Designing a nanobody against a Parcubacteria trigger factor domain

The surface this nanobody covers is built mostly from helices. Leucine, isoleucine and phenylalanine side chains form a hydrophobic patch, with charged residues and a short loop around it. It belongs to a trigger factor C-terminal domain-containing protein from the Parcubacteria group. All structures and binding effects here are predicted by computer, not measured.

Target sequence: MSQKEVIQQFVDELIKQASLDDLPGELLDEQKKNLLAEVERRLGLAVARHLEGEDLDELSRLLETEDIETETLLEFFRSKVANFDELVKETLTKFATEFLQSFPAEIKV

Starting nanobody: EVQLVESGGGLVQPGGSLRLSCAASGRYFEEYIAGWFRQAPGKGRELVASITGIGRNTYYPDSVEGRFTISRDNAKRMVYLQMNSLRAEDTAVYYCAAARLLFLRGAKRYWGQGTQVTVSS

This is the structural model for those sequences.
Amino acid sequence: MSQKEVIQQFVDELIKQASLDDLPGELLDEQKKNLLAEVERRLGLAVARHLEGEDLDELSRLLETEDIETETLLEFFRSKVANFDELVKETLTKFATEFLQSFPAEIKV
Amino acid sequence: EVQLVESGGGLVQPGGSLRLSCAASGRYFEEYIAGWFRQAPGKGRELVASITGIGRNTYYPDSVEGRFTISRDNAKRMVYLQMNSLRAEDTAVYYCAAARLLFLRGAKRYWGQGTQVTVSS
């Protein structure tokens, strides 16, 4: 399963747990897109916090190419973060906890 | 997006010290990896210091290790480069840079306009 598929499944499950899967189609699509963007922001930040020393130099060289492909960046991250899959899981778990805690007991429409 | 404005460059004698400042504008400054690059005439741009968003992890190449110190103040949205024991070969235009990693969405990097540092007797 690709990283994209893992994140998409996570967002779909989060929508279901928050009882947002009954939203009208356009609102549901908008909510999914917003959640995906926030999840990816959090994952990028989580990876950045774990880069050390020479990793920062190597990253800077990779970023000299303005059109660096996302898969090249992902391969770099996976090579530098010893527990990459666990970091992703931990980040997604924290995001879900914070997201689900932000909903009021009832939702006014 | 972030805008970066450097200051503090100038003329200094060998062995002297200089402090560069970089003011950042924009949201989420603490999420960016910040750095200083320099470019001497006829040479490529090189990284001389970088620091992650919380200010925990730093990098310096051997050419400046022990002489240069990067720091940041996230509340003031500032990045600093303290340069000590300056040498003629440190003469360059110094650029502040910031990068934000967006996972599957790639990465974005922003540059300041540069500030000249000249080390001359």
């Amino acid at each position: 399963m690709s990283q994209k598929e893992v994140i998409q499944q996570f967002v779909d499950e989060l929508i279901k747990q928050a009882s947002l899967d009954d939203l009208p189609g356009e609102l549901l699509d908008e909510q999914k897109k917003n959640l995906l963007a926030e999840v990816e922001r959090r994952l990028g930040l989580a990876v950045a916090r774990h880069l050390e020393g020479e990793d920062l130099d190597e990253l800077s060289r990779l970023l000299e190419t303005e059109d660096i492909e996302t898969e090249t960046l992902l391969e770099f991250f996976r090579s530098k973060v010893a527990n990459f899959d666990e970091l992703v899981k931990e980040t997604l778990t924290k995001f879900a906890t914070e997201f689900l805690q932000s909903f009021p007991a009832e939702i006014k429409v | 997006e972030v805008q970066l404005v450097e200051s503090g460059g100038g003329l200094v004698q060998p062995g002297g010290s200089l402090r560069l400042s970089c003011a950042a504008s924009g949201r989420y400054f603490e999420e960016y990896i910040a750095g200083w690059f320099r470019q001497a005439p006829g040479k490529g741009r090189e990284l001389v210091a970088s620091i992650t968003g919380i200010g925990r992890n730093t990098y310096y190449p051997d050419s400046v290790e022990g002489r240069f110190t990067i720091s940041r103040d996230n509340a003031k949205r500032m990045v600093y480069l303290q340069m000590n024991s300056l040498r003629a070969e440190d003469t360059a235009v110094y650029y502040c840079a910031a990068a934000r990693l967006l996972f599957l969405r790639g990465a974005k990097r922003y540059w300041g306009q540069g500030t000249q540092v000249t080390v001359s007797s």

Numbering runs sequentially along each chain rather than following an antibody scheme. The nanobody's CDR3 lies across the hydrophobic patch, CDR2 meets the region around target L56, and CDR1 reaches target R41. Every mutation is in the nanobody, and each variant is compared with the running best, initially the starting design.

L102→R replaces a CDR3 leucine that only brushes target E40. The variant is predicted to bind far more weakly. It has no reliable modelled pose, and the old contact doesn't explain the loss, since arginine might seem a natural partner for glutamate.

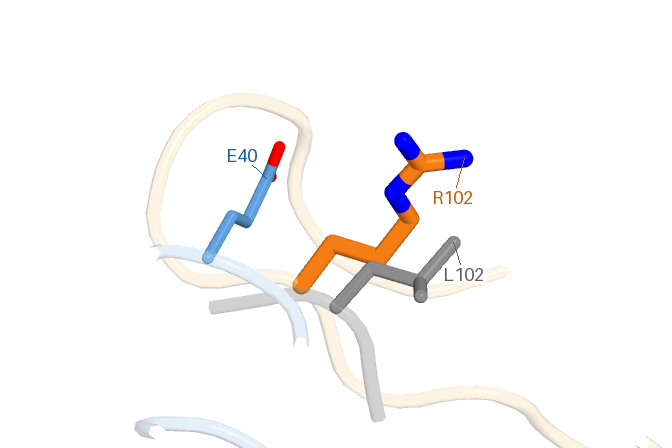
L102→R beside target E40, with the old side chain gray, the new one orange and target residues blue. Only one of the repeated predictions is pictured each time, with dashes for its possible hydrogen bonds; the description keeps to bonds found in a majority of the models.

R100→E reverses the charge of a CDR3 arginine that rests against target R41, positive beside positive. Predicted affinity falls sharply. No dependable pose emerges, so relieving the apparent repulsion is evidently not enough in this setting.

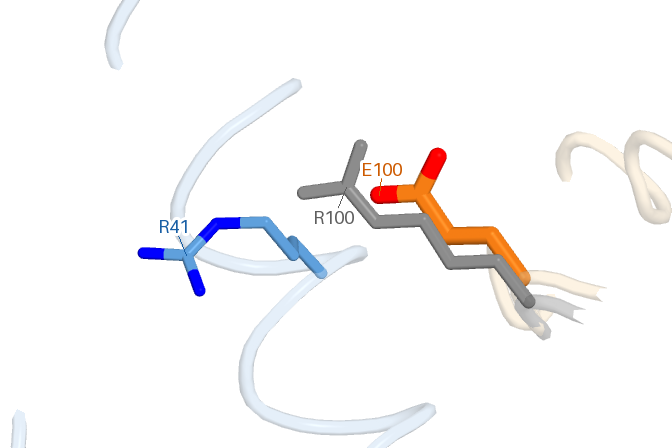
R100→E with target R41.

E31→L + F103→Y + L104→I touches two loops. In CDR1, E31 forms a salt bridge with target R41 and contacts L45. In CDR3, F103 nestles among target I7, E40, L43, V47, L74 and F84, while L104 meets Q3, K4, I7, T70 and L74. The combination is predicted to be very damaging, and the binding mode becomes uncertain. The lost salt bridge, a hydroxyl in oily surroundings or the altered branching could each contribute.

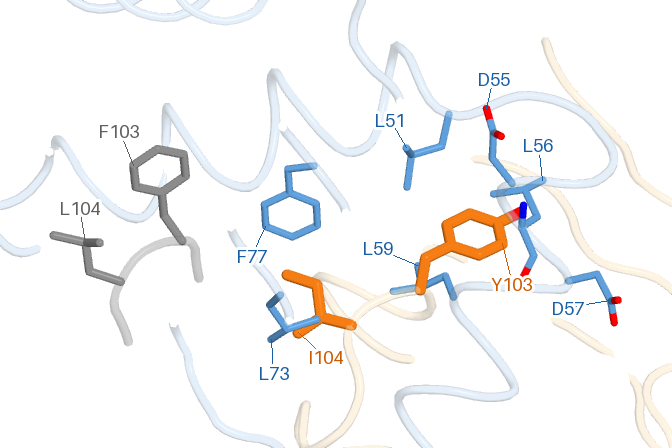
F103→Y and L104→I overlaid on the earlier design's pose, with target residues including L56, L59, L73 and F77.

A99→D changes a CDR3 alanine that grazes target L63. This variant is predicted to bind much more tightly and becomes the running best. The aspartate sits more firmly against L63, though that hardly explains so large a gain. It may help shape the loop or offset the positive charge of CDR3.

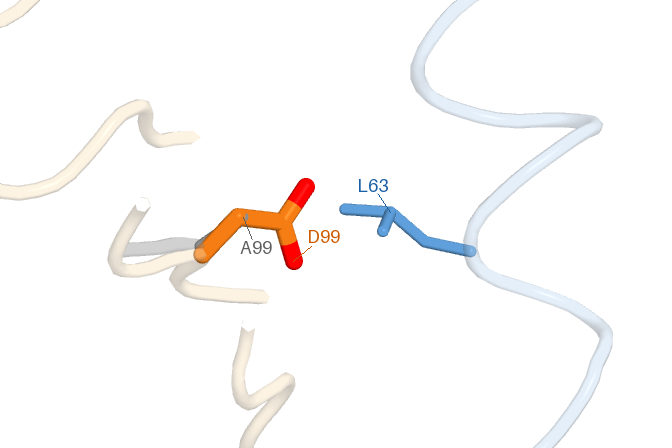
A99→D with target L63.

T58→V alters a CDR2 threonine in faint contact with target G53 and L56. The swap is predicted to be harmless but no improvement, and it is not kept. Valine has a similar shape and makes the same glancing contacts, suggesting that the hydroxyl matters little.

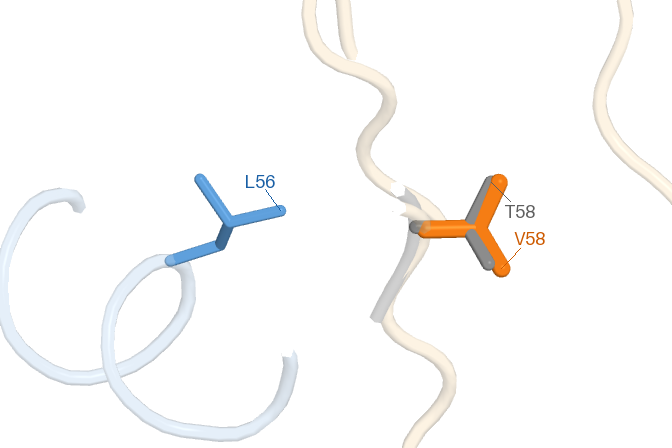
T58→V with target L56.

In Y32→M + L102→R + R105→G, the CDR1 tyrosine has no lasting target contact, L102 skims target E40, and R105 lies against A37 and E40, with a backbone hydrogen bond to the latter. Predicted affinity is about unchanged, so the running best stands. R102 now forms a salt bridge with E40, while M32 makes no stable contact and G105 very little. Nanobody G106 and A107 gain backbone hydrogen bonds to target T70 and I68, but L101 loses target G44 and A48. Gains and losses may cancel, and arginine at 102 can evidently fit in some company.

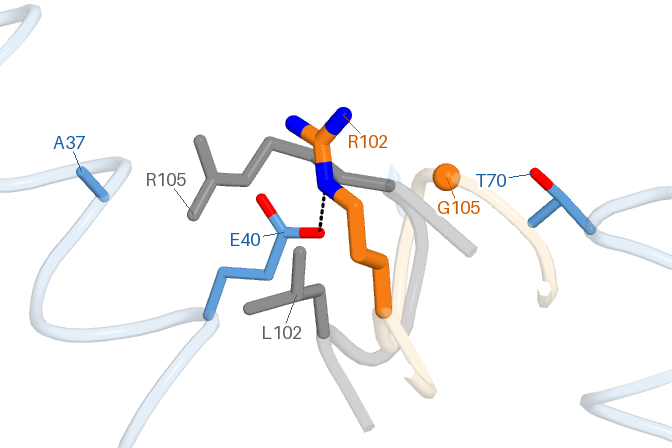
R105→G and L102→R with target A37, E40 and T70.

N57→S + Y59→Q + F103→E spans CDR2 and CDR3. N57 hydrogen-bonds to the backbone of target L51 and touches E52, Y59 covers target G53, E54, L56 and D57, and F103 occupies its hydrophobic pocket, which in the running best includes F77. Together they are predicted to be severely harmful, leaving no trustworthy pose. Burying a charge in the pocket is a plausible cause, but the CDR2 mutations could share the blame.

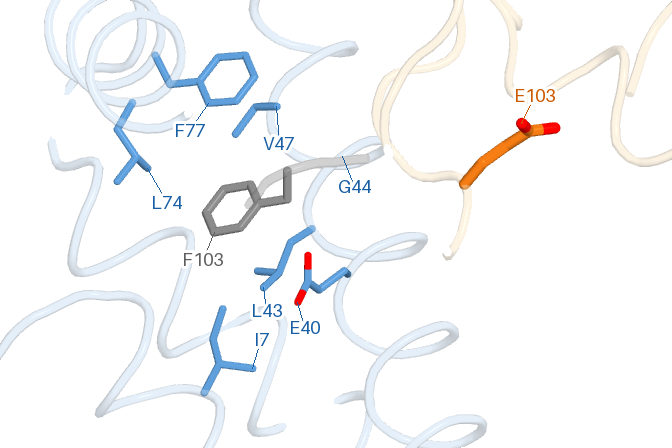
F103→E overlaid on the earlier design's pose, with target residues including I7, L43, V47, L74 and F77.

L101→F enlarges a CDR3 leucine tucked against target G44, A48, L59 and F77. Binding is predicted to be much weaker. The nanobody cannot be placed with confidence, perhaps because a rigid ring is too bulky for a space that leucine already fills.

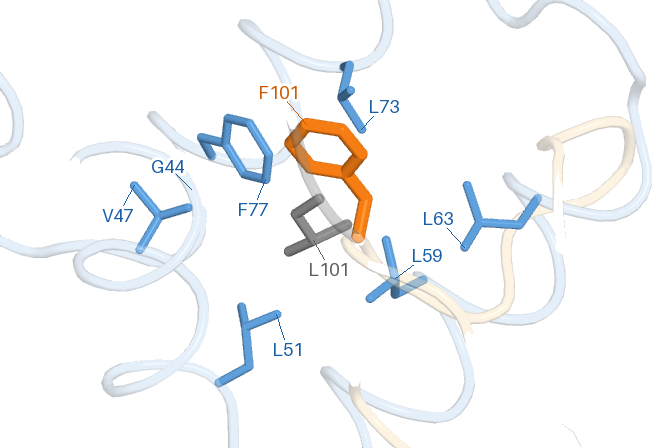
L101→F overlaid on the earlier design's pose, with target residues including G44, V47, L59 and F77.

R105→P replaces the arginine lying along target A37 and E40, whose backbone bonds to E40. Predicted affinity drops steeply, with no clear pose. Glycine was accommodated here alongside other mutations, so the trouble may be proline itself, which restricts the backbone and cannot donate a hydrogen bond.

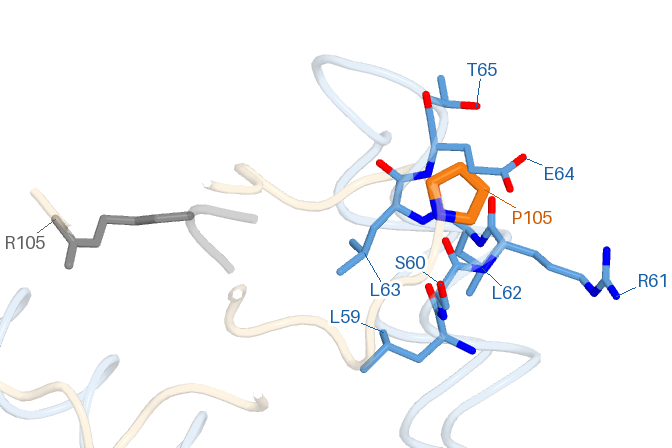
R105→P overlaid on the earlier design's pose, with target residues L59 through T65.

Y28→E + D99→N + F103→V changes a CDR1 tyrosine that lightly touches target R41, the aspartate against L63 and the pocket phenylalanine. The set is predicted to be highly damaging, and its pose is unresolved. Valine may underfill the pocket, or the charge at 99 may be missed, but the effects cannot be separated.

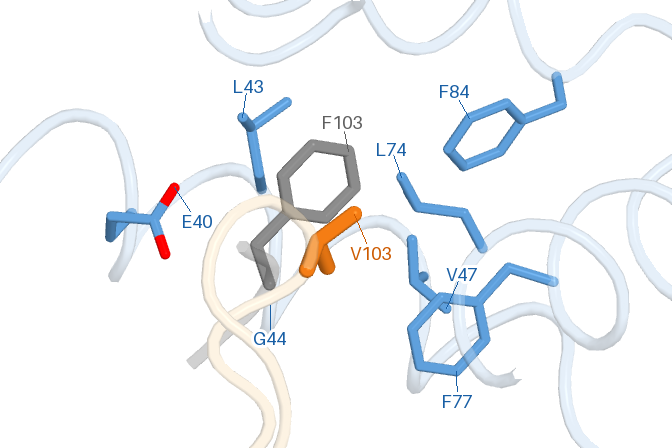
F103→V with target residues including L43, V47, L74, F77 and F84.

K108→T swaps a CDR3 lysine with no persistent target contact. The variant is predicted to bind far more weakly and lacks a convincing pose. Contacts offer no explanation, though the lysine might support the loop's shape.

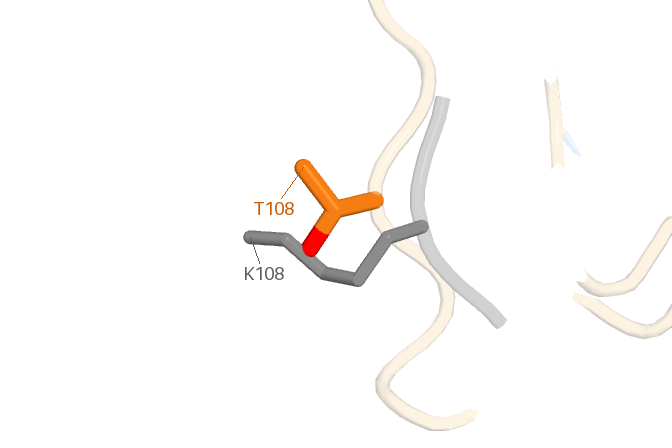
K108→T overlaid on the earlier design's pose, with no target residue near enough to draw.

F103→Q changes only the ring held among target I7, L43, V47, L74, F77 and F84. Predicted affinity plummets, and no reliable pose remains. This isolates position 103, and suggests that a polar amide cannot replace the ring's close hydrophobic fit.

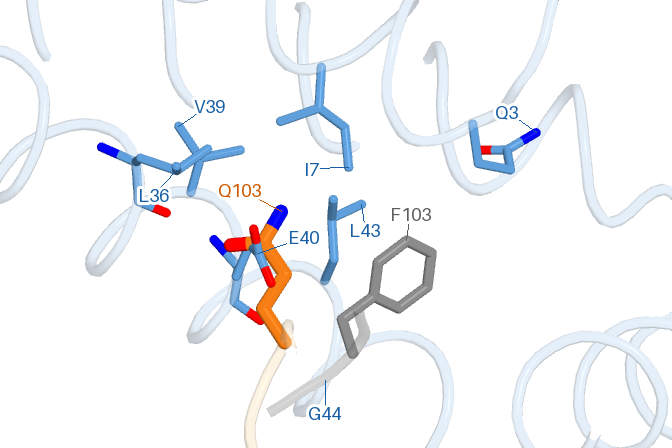
F103→Q overlaid on the earlier design's pose, with target residues including I7, L36, V39, E40 and L43.

L102→W puts a large aromatic in place of the leucine at the fringe of target E40. It is predicted to be harmful, though less so than the preceding mutation. The tryptophan only grazes target E40 and L73. Nanobody F103 gains target V88, but I54 in CDR2 loses L45 and R49, so the bulk may shift the nanobody for little return.

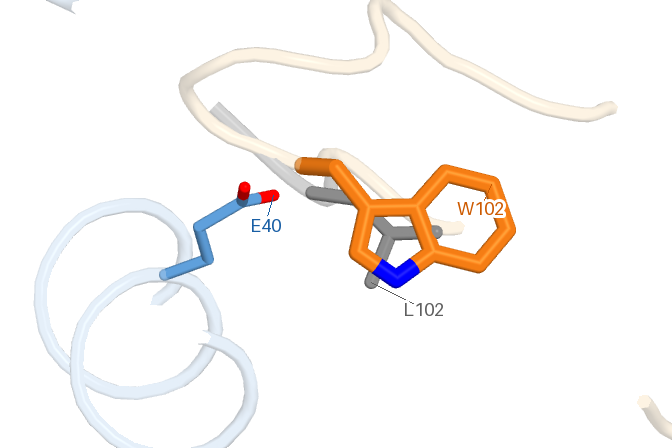
L102→W with target E40.

R109→Y replaces a CDR3 arginine that hydrogen-bonds to target S60, including its backbone. Predicted binding is far weaker, with no settled pose. Tyrosine probably cannot reproduce the bonds made by arginine's long, flexible side chain.

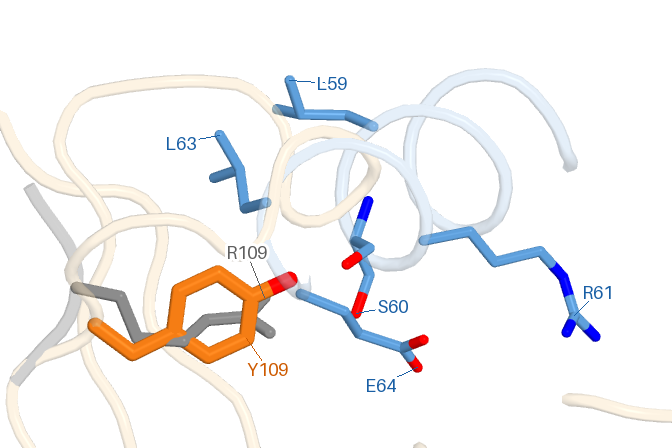
R109→Y overlaid on the earlier design's pose, with target L59, S60, R61, L63 and E64.

K108→P revisits the lysine that makes no regular contact with the target. The mutation is predicted to be very damaging, and the pose is uncertain. As with threonine, an indirect effect on the loop seems likelier than a lost contact.

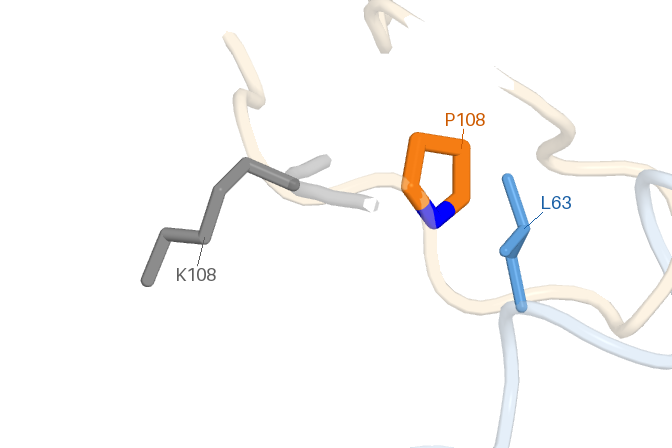
K108→P overlaid on the earlier design's pose, with target L63.

In I54→E + R100→E + L102→R, the CDR2 isoleucine rests on target L45 and R49, R100 sits near the like-charged R41, and L102 brushes E40. The variant is predicted to bind more tightly and becomes the running best. Nanobody E54 forms a salt bridge with target R49, E100 has no sustained contact, and R102 scarcely reaches E40. The new bridge and the relief of repulsion may both help, but no mutation can take sole credit. R100→E and L102→R were each predicted to be very harmful alone in the starting design, so their effects appear to depend on context, possibly on D99 or on each other.

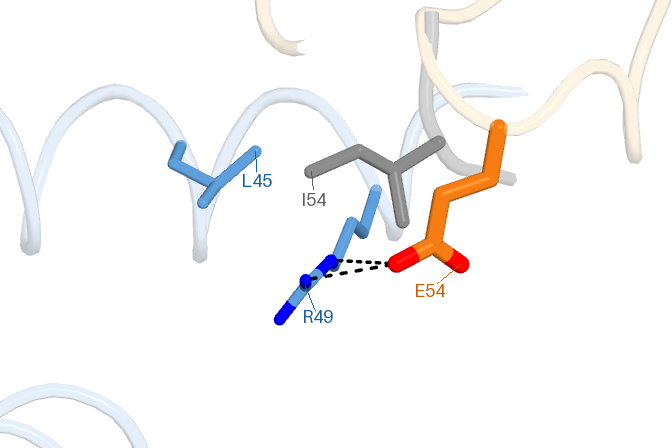
I54→E with target L45 and R49.

This is the best design overall. It carries I54→E + A99→D + R100→E + L102→R, has a confidently modelled interface and is predicted to bind much more tightly than the start.

Final nanobody: EVQLVESGGGLVQPGGSLRLSCAASGRYFEEYIAGWFRQAPGKGRELVASITGEGRNTYYPDSVEGRFTISRDNAKRMVYLQMNSLRAEDTAVYYCAADELRFLRGAKRYWGQGTQVTVSS

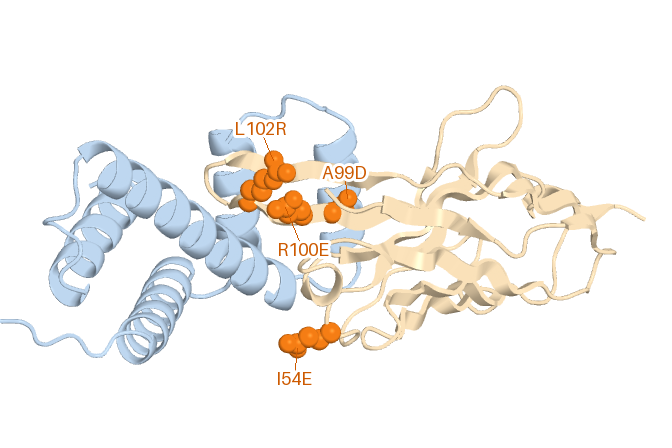
The final complex, with the target pale blue, the nanobody pale orange and side chains that differ from the start as orange spheres.

The predictions favor a binder that fills this target's hydrophobic patch with CDR3: phenylalanine at 103 among target I7, L43, V47, L74 and F84, and leucine at 101 against G44, A48, L59 and F77. L104 extends the contact, and N57 and Y59 cover the target's loop and the start of the next helix, though none of these three was changed alone. Around this core, the predictions favor aspartate at 99, arginine at 109 for target S60 and lysine at 108. The best design also sets glutamates at 31 and 54 against target R41 and R49, and carries E100 and R102, which are supported only in combination. The changes to avoid are a polar side chain at 103, aromatic bulk at 101 or 102, and proline at 105 or 108.